# Redesigning a nanobody against a Cof-like hydrolase from Bacillota

The target, a Cof-like hydrolase or possibly one domain of it: MILENGTYVEDHDHVIMHQAMPLEEVKKVVHWCQERNLAFYLETNSGVYCNDQMIKDGPAVMIKYGQGKGADLSNATEKAKSFIDSFTLIHGDEFYREDVNKIDFIIRDDQDHLDAITAFPHLAHNTWGDKGDLALFSDLGPTGINKKTCH

The starting nanobody, numbered sequentially like the target: QVQLQESGGGTVQPGGSLKLSCSAAPESTFGLASMGWFRQAPGQEREFVAGIRLMSGLTYYADSVKGRFTISRDNAMNAVYLQMNSVKAEDTAVYYCAATDNVRGFLSEGDYNYWGQGTQVTVSS

Co-folded model of the target and the binder:
Amino acid sequence: MILENGTYVEDHDHVIMHQAMPLEEVKKVVHWCQERNLAFYLETNSGVYCNDQMIKDGPAVMIKYGQGKGADLSNATEKAKSFIDSFTLIHGDEFYREDVNKIDFIIRDDQDHLDAITAFPHLAHNTWGDKGDLALFSDLGPTGINKKTCH
Amino acid sequence: QVQLQESGGGTVQPGGSLKLSCSAAPESTFGLASMGWFRQAPGQEREFVAGIRLMSGLTYYADSVKGRFTISRDNAMNAVYLQMNSVKAEDTAVYYCAATDNVRGFLSEGDYNYWGQGTQVTVSS
Repeated sequence: MILENGTYVEDHDHVIMHQAMPLEEVKKVVHWCQERNLAFYLETNSGVYCNDQMIKDGPAVMIKYGQGKGADLSNATEKAKSFIDSFTLIHGDEFYREDVNKIDFIIRDDQDHLDAITAFPHLAHNTWGDKGDLALFSDLGPTGINKKTCH
Repeated sequence: QVQLQESGGGTVQPGGSLKLSCSAAPESTFGLASMGWFRQAPGQEREFVAGIRLMSGLTYYADSVKGRFTISRDNAMNAVYLQMNSVKAEDTAVYYCAATDNVRGFLSEGDYNYWGQGTQVTVSS
């Protein structure tokens, strides 16, 4: 039975032990983001799935991200658009997936991150994309530990 | 065109440690979504070792290295690292850094568009 690439099969076990977010948490976070008109995406092993607001806001934020890393900004608009276009746009209950590892959203200011922590104190929270309160994204994920979330 | 440069390979005793590095030029990292490490032993197919999504820091490991190897990133240096601890003879291989500019998968060789030249790691008594 086997033959899947043995590493990949164990990588699947590994990925499962990195835990997907419980579906009920995914629903709550998605509703929270939609109510606040946040641009967000879901990270999964198969890809990144985003809402309409991410298509609108994402390219400008990626340009800021590239600036912070010292990137060559020639063609920055085209490159940022191309990167965001690699996200899969979905809608409605298509967000209610069982394979979500993290949910990321664009921070309009640091208060968005603090509000997410208040709303979801049981999830792991990080910011990234720039330093301190200039961060561009906040992410939410499982706190992780149940190393045996076997299916 | 993304150029990846690995370093840190060499010979190490069983049970020892080694740290691999992979750098991308700052211009090259704009729009990169993930980076990873693969390895190929003589006569074997190239296999996934560890991967990281650059935007979120989410990491994944092959079971054969879980608990012994750690992938990390340094966004200020545009670099990723593979800390190899408790190495075993079966870790002997050429290690390749890889990167992709899309956010689809990052656990398989086919998910990656750009590859380094490889660095040899040899575990010998």

Every structure and outcome here is a model's prediction, not an experimental result.

## 1. E27A + S56V

The E27A + S56V variant's predicted binding underperformed the starting design's. In the binder's CDR1, Glu27 had rested against the target's Asp72, while Ser56 in CDR2 had hydrogen-bonded to the target's Glu43. Valine cannot make that bond, which may explain the loss, though the variant had no reliable pose in which to check.

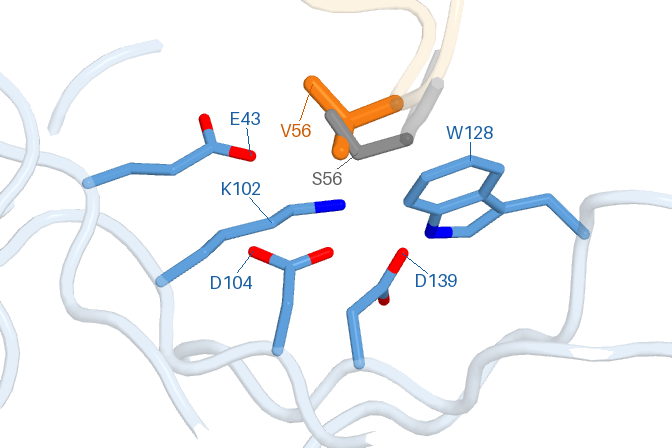
S56V near target Glu43 and Lys102, with the old side chain gray, the new one orange and target residues blue. These views use one predicted model apiece and draw its polar contacts as dashes; the description keeps to bonds found in a majority of the models.

## 2. F30D + G105N

For this binder, F30D + G105N was predicted to hinder binding. Phe30 in CDR1 had lain against the target's Gly66, Ala71 and Lys79, whereas Gly105 in CDR3 only grazed target Asn45 and Ser46. The variant could not be placed with confidence. Putting a charge into a largely nonpolar contact might have been costly, but so might losing a flexible glycine.

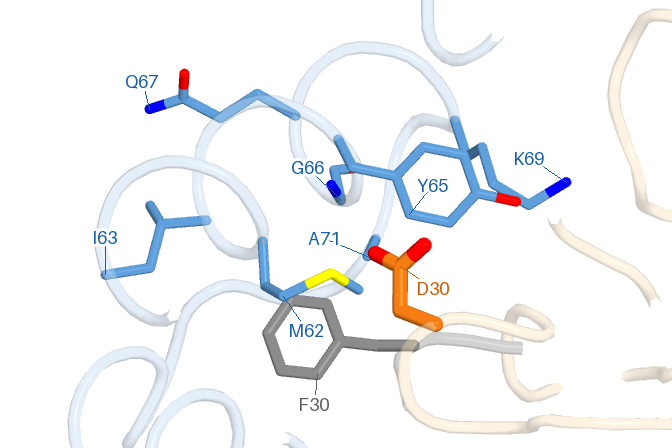
F30D near target Gly66, Lys69 and Ala71, with the variant laid onto the earlier pose.

## 3. G31F + M55F + T100E

If I had to sum up the prediction for G31F + M55F + T100E in a word, it'd be neutral. In CDR1, Gly31 had merely brushed the target's Phe83; Phe31 packed against it and against Met62, Lys79 and Ala80, all helical residues. In CDR2, Phe55 kept methionine's contacts with target Met62, Phe83 and Trp128 and added Tyr65. CDR3 position 100 had no steady partner before or after.

The pose shifted, and the contacts don't explain why the extra packing brought no gain. We stayed with the starting design.

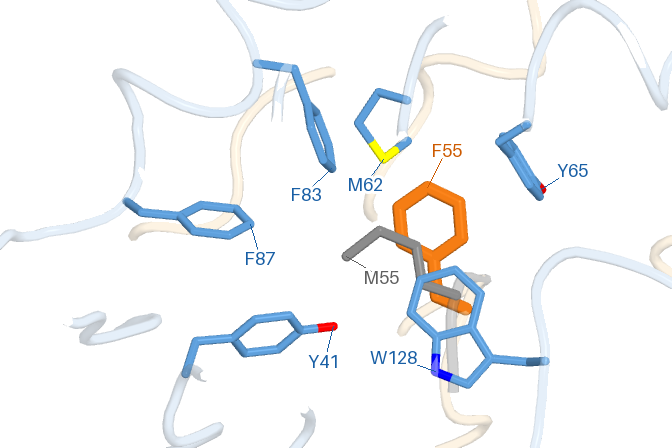
M55F among target Met62, Tyr65, Phe83 and Trp128.

## 4. A33L + D101I

The predicted effect on affinity of A33L + D101I was detrimental. Ala33 in CDR1 had packed against the target's Phe83, which Asp101 in CDR3 touched lightly. Greasier side chains might seem to suit that ring, yet no dependable pose emerged. Perhaps there was too little room for them.

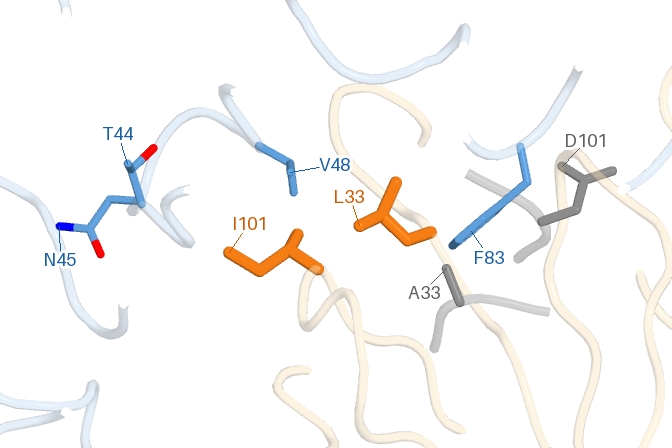
A33L + D101I near target Val48 and Phe83.

## 5. G31M + M55Y

The way I saw it, G31M + M55Y was a predicted gain for binding. The binder's Met31 reached the target's Lys79, where glycine had only skimmed Phe83. Tyr55 added target Tyr65 to the Met62, Phe83 and Trp128 contacts. The pose moved, and Val103 in CDR3 lost its backbone hydrogen bond to target Val48.

An aromatic ring plausibly suited that aromatic-rich patch, but variant 3 had one too without gaining, so I couldn't credit it alone. Both mutations were carried forward.

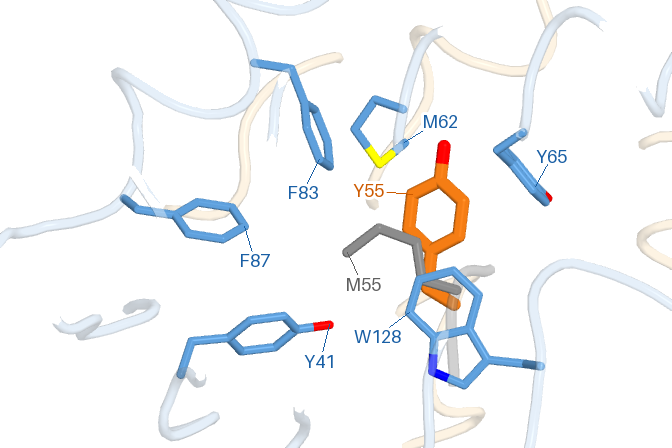
M55Y among target Met62, Tyr65, Phe83 and Trp128.

## 6. N102G

With N102G swapped in, the nanobody ended up a much weaker predicted binder. Asn102 in CDR3 had packed against Ser86 on a target helix, and with glycine there the pose became uncertain. This mutation came alone, so the loss belonged to it. Glycine removed the contacting side chain and may also have loosened the loop.

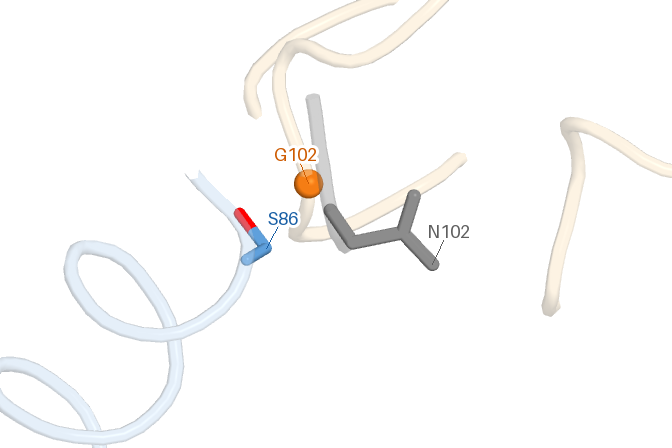
N102G beside target Ser86.

## 7. S28R + R104G

The S28R + R104G variant's modelled binding fell short of the best design so far. Ser28 in CDR1 had no steady partner, while Arg104 in CDR3 had leaned on the target's Ser86. No trustworthy pose remained. I suspected the second mutation, which again stripped a side chain away from Ser86, but the two were not separated.

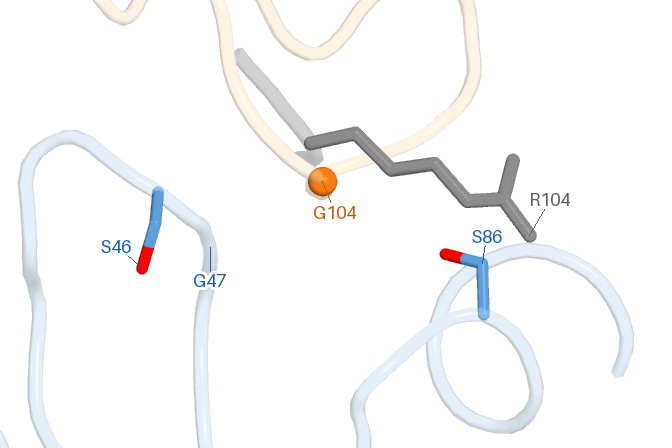
R104G near target Ser46, Gly47 and Ser86.

## 8. S28R + L58W

For this binder, S28R + L58W was predicted to help binding greatly. The binder's Arg28 made only glancing contact with target Lys69, Gly70 and Ala71. In CDR2, Leu58 had packed against the target's Asn101, and Trp58 covered both Asn101 and Lys102. The pose shifted, and Phe106 in CDR3 came to rest on target Asn45.

Tryptophan's broad ring can lie along an amide and a lysine's hydrocarbon stem, which may have helped on this strand. The credit belonged to the pair, and both were kept.

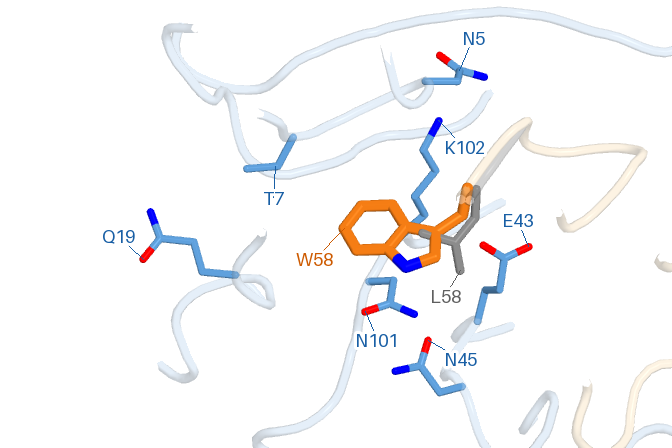
L58W near target Asn101 and Lys102.

## 9. F30A + S56L

If I had to sum up F30A + S56L, the prediction was far worse. The binder's Phe30 had packed against target Gly66, Ala71 and Lys79. Its Ser56 had hydrogen-bonded to target Glu43 and, through a backbone interaction, to Lys102. The variant found no convincing pose. Leucine, like valine earlier, offered Glu43 no hydrogen-bond donor, though the missing ring could also have mattered.

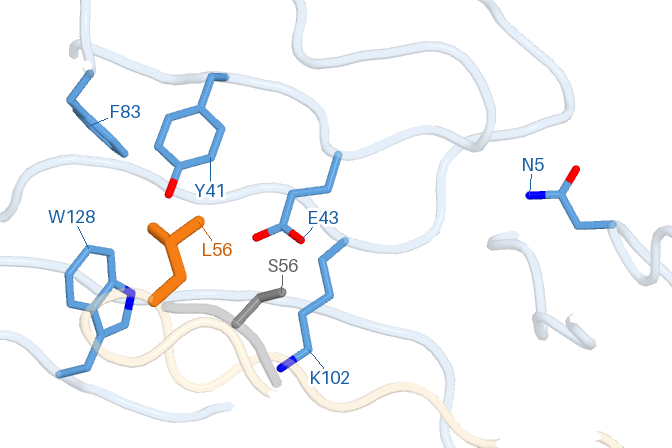
S56L near target Glu43, Lys102 and Trp128.

## 10. R53Y + T59L + R104K

The expected effect on affinity of R53Y + T59L + R104K was strongly detrimental. Arg53 in CDR2 had packed against the target's Glu43 and hydrogen-bonded to the Thr44 backbone. The binder's Thr59 just grazed target His18, and its Arg104 met Ser86. The variant's placement was unresolved, but tyrosine would have removed a positive charge beside an acid, making it my leading suspect.

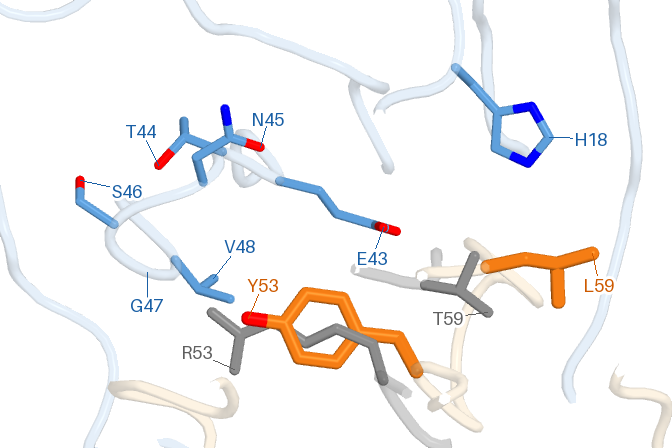
R53Y + T59L near target His18, Glu43 and Thr44.

## 11. Y55V + S56A + R104I

As I read the prediction, Y55V + S56A + R104I was a large loss for binding. Three binder contacts were disturbed together: Tyr55 with target Tyr65, Phe83 and Trp128; Ser56 with Glu43; and Arg104 with Ser86. With no firm pose, the smaller side chain at 55, the missing hydroxyl at 56 and the branched one at 104 were all possible causes.

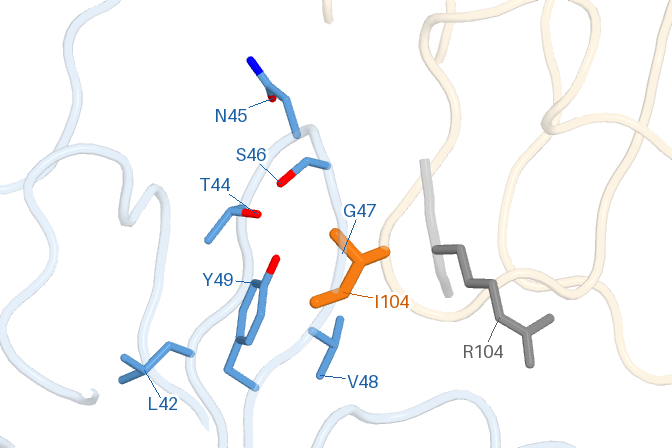
R104I near target Ser46, Gly47 and Val48, with the variant laid onto the earlier pose.

## 12. Y55F

Swapping in Y55F left us with a stronger predicted binder. The binder's Phe55 held on to target Tyr65, Phe83 and Trp128 and recovered Met62, which tyrosine no longer contacted. Elsewhere, its Gly105 lost a backbone hydrogen bond to target Ser46.

Only a hydroxyl had been removed, so I inferred that this largely nonpolar patch preferred a plain ring. Phe55 was carried forward.

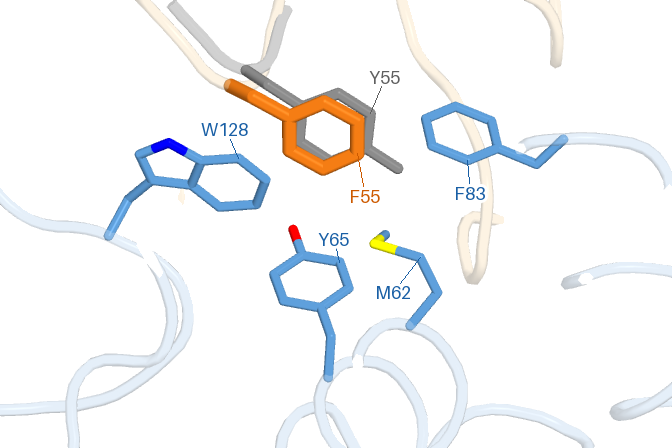
Y55F among target Met62, Tyr65, Phe83 and Trp128.

## 13. S56Y + T59P

The S56Y + T59P variant's computed binding badly underperformed the best design so far. The binder's Tyr56 packed against target Glu43 and Lys102 but made neither of serine's hydrogen bonds. Pro59 gave up threonine's faint contact with target Thr7. As the pose shifted, framework Asn75 gained a backbone hydrogen bond to target Lys69, while the binder's Phe106 and Leu107 both left target Asn45.

Apparently a hydroxyl on so long a side chain could not stand in for serine's, though proline may also have distorted CDR2.

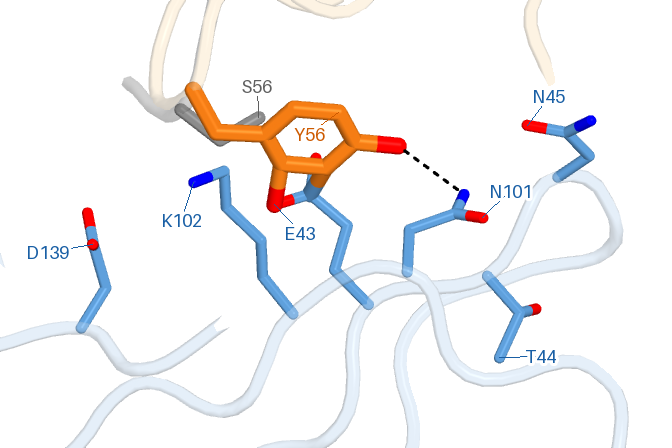
S56Y near target Glu43 and Lys102.

## 14. E27I + F30A + F106W

For this binder, E27I + F30A + F106W was predicted to help binding. The binder's Glu27 had lacked a steady partner, and Ile27 only brushed target Lys69. So did Ala30, giving up phenylalanine's packing against target Gly66, Ala71, Ala76 and Lys79. In CDR3, Trp106 still packed against target Asn45 and added a hydrogen bond to its backbone, something tryptophan's ring NH allows and phenylalanine's ring does not.

The pose moved, bringing the binder's Arg28 onto target Gly70. Its Phe55 lost target Met62, its Leu107 lost Asn45, and its Arg104 lost a backbone hydrogen bond to Gly47. The new bond at 106 may have outweighed these losses, though no mutation was isolated. Phe30 was evidently dispensable here, pointing suspicion in variant 9 toward S56L. All three mutations were kept.

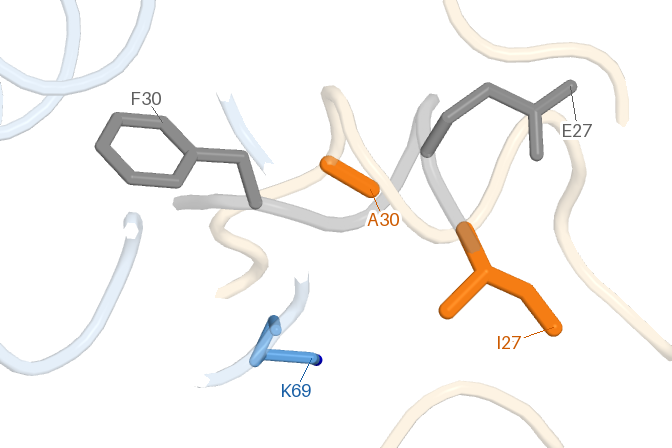
F30A + E27I near target Lys69, with the earlier binder laid onto the variant's pose.

## 15. V103P + W106Y

If I had to sum up the forecast for V103P + W106Y, it'd be much worse. The binder's Val103 had nestled against target Val48, Phe83, Ser86 and Phe87, with a backbone hydrogen bond to Ser86, while Trp106 held Asn45. No credible pose survived. Proline lacks a backbone NH and restricts the loop, and tyrosine places its donor differently from tryptophan, so either could have unseated CDR3.

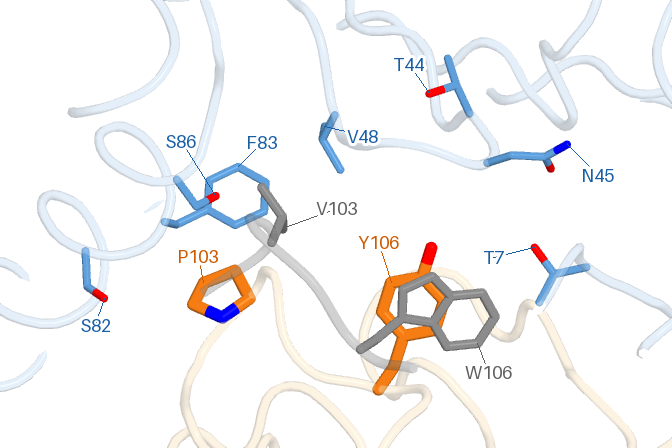
V103P + W106Y near target Asn45, Val48, Phe83 and Ser86.

## 16. F55Y + S56G + Y60F

The modelled effect on affinity of F55Y + S56G + Y60F was severely detrimental. This CDR2 variant restored the less favored hydroxyl beside target Tyr65, Phe83 and Trp128, and removed the serine that bonded to Glu43. The binder's Tyr60 had only skimmed target Asn45. The pose was too uncertain to read, but since Tyr55 had been tolerated before, I suspected Gly56 most.

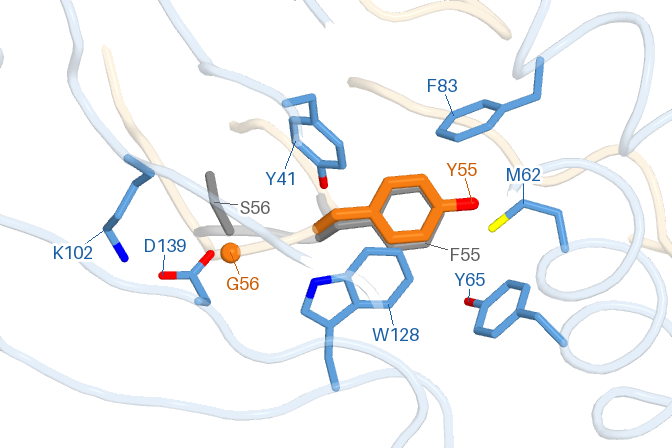
F55Y + S56G near target Tyr65, Phe83, Lys102 and Trp128, with the variant laid onto the earlier pose.

## 17. F55L + T59A + Y60R

The way I saw it, F55L + T59A + Y60R was a heavy predicted loss for binding. The binder's Thr59 had no steady contact and its Tyr60 hardly met target Asn45, whereas Phe55 had sat against target Tyr65, Phe83 and Trp128. The variant never settled into a clear pose. Leucine may have filled that patch poorly, although the other mutations could have disturbed the loop.

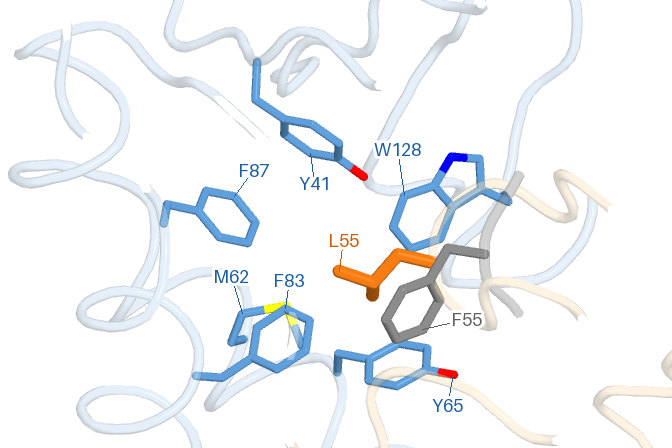
F55L among target Tyr65, Phe83 and Trp128.

## 18. R28S + W58L

With R28S + W58L swapped in, the nanobody was predicted to be a far weaker binder. Its Ser28 kept arginine's contact with target Gly70 and added Ala71. Trp58 had spanned target His18, Asn101, Lys102 and Pro142, but Leu58 reached only Asn101. The binder's Arg53 also stopped packing against target Glu43, although its Phe55 gained Met62 and its Ser56 gained Lys102.

Undoing variant 8 confirmed the pair's predicted value. The contacts pointed to tryptophan, without proving it.

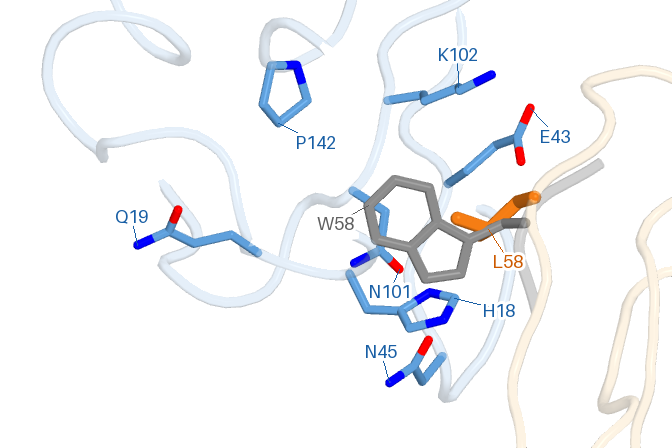
W58L near target His18, Asn101, Lys102 and Pro142.

## What this target wants from a binder

The best design overall was variant 14: QVQLQESGGGTVQPGGSLKLSCSAAPIRTAMLASMGWFRQAPGQEREFVAGIRLFSGWTYYADSVKGRFTISRDNAMNAVYLQMNSVKAEDTAVYYCAATDNVRGWLSEGDYNYWGQGTQVTVSS

It carried E27I + S28R + F30A + G31M + M55F + L58W + F106W. Its predicted binding was far better than the starting design's, and its interface was modelled with confidence.

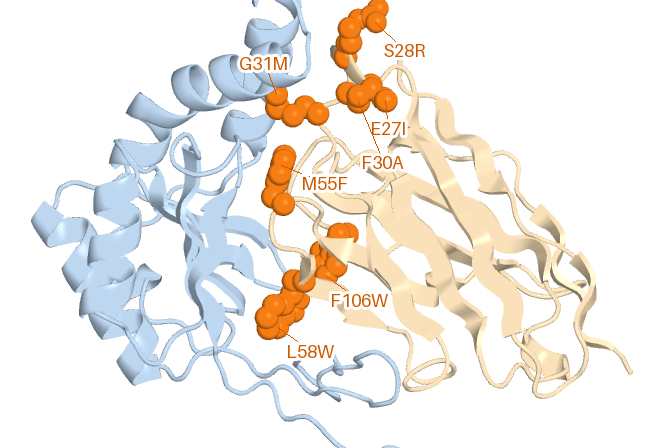
The final complex, with the target pale blue, the binder pale orange and side chains that differ from the start as orange spheres.

The predictions favored nonpolar packing around the target's Phe83. The binder supplied Met31, which also reached target Met62, Lys79 and Ala80, a small Ala33, Val103 and Phe55. At 55, phenylalanine beat tyrosine in a direct comparison.

Around the target's Glu43, they favored exact polar partners: the binder's Arg53 for a salt bridge and Ser56 for a hydrogen bond. Every variant replacing Ser56 fared worse, although each carried other mutations.

They also favored broad rings on polar surfaces, with the binder's Trp58 over target Asn101 and Lys102, and Trp106 bonding to the Asn45 backbone. The binder's Arg28, only ever kept alongside Trp58, rested on target Gly70, and its Asn102 and Arg104 met target Ser86.

The clearest thing to avoid was glycine at binder position 102. On less direct evidence, the predictions also disfavored replacing Arg53, Ser56 or Arg104, putting leucine or valine at 55, shrinking 58, adding bulk at 33 and placing proline at 103.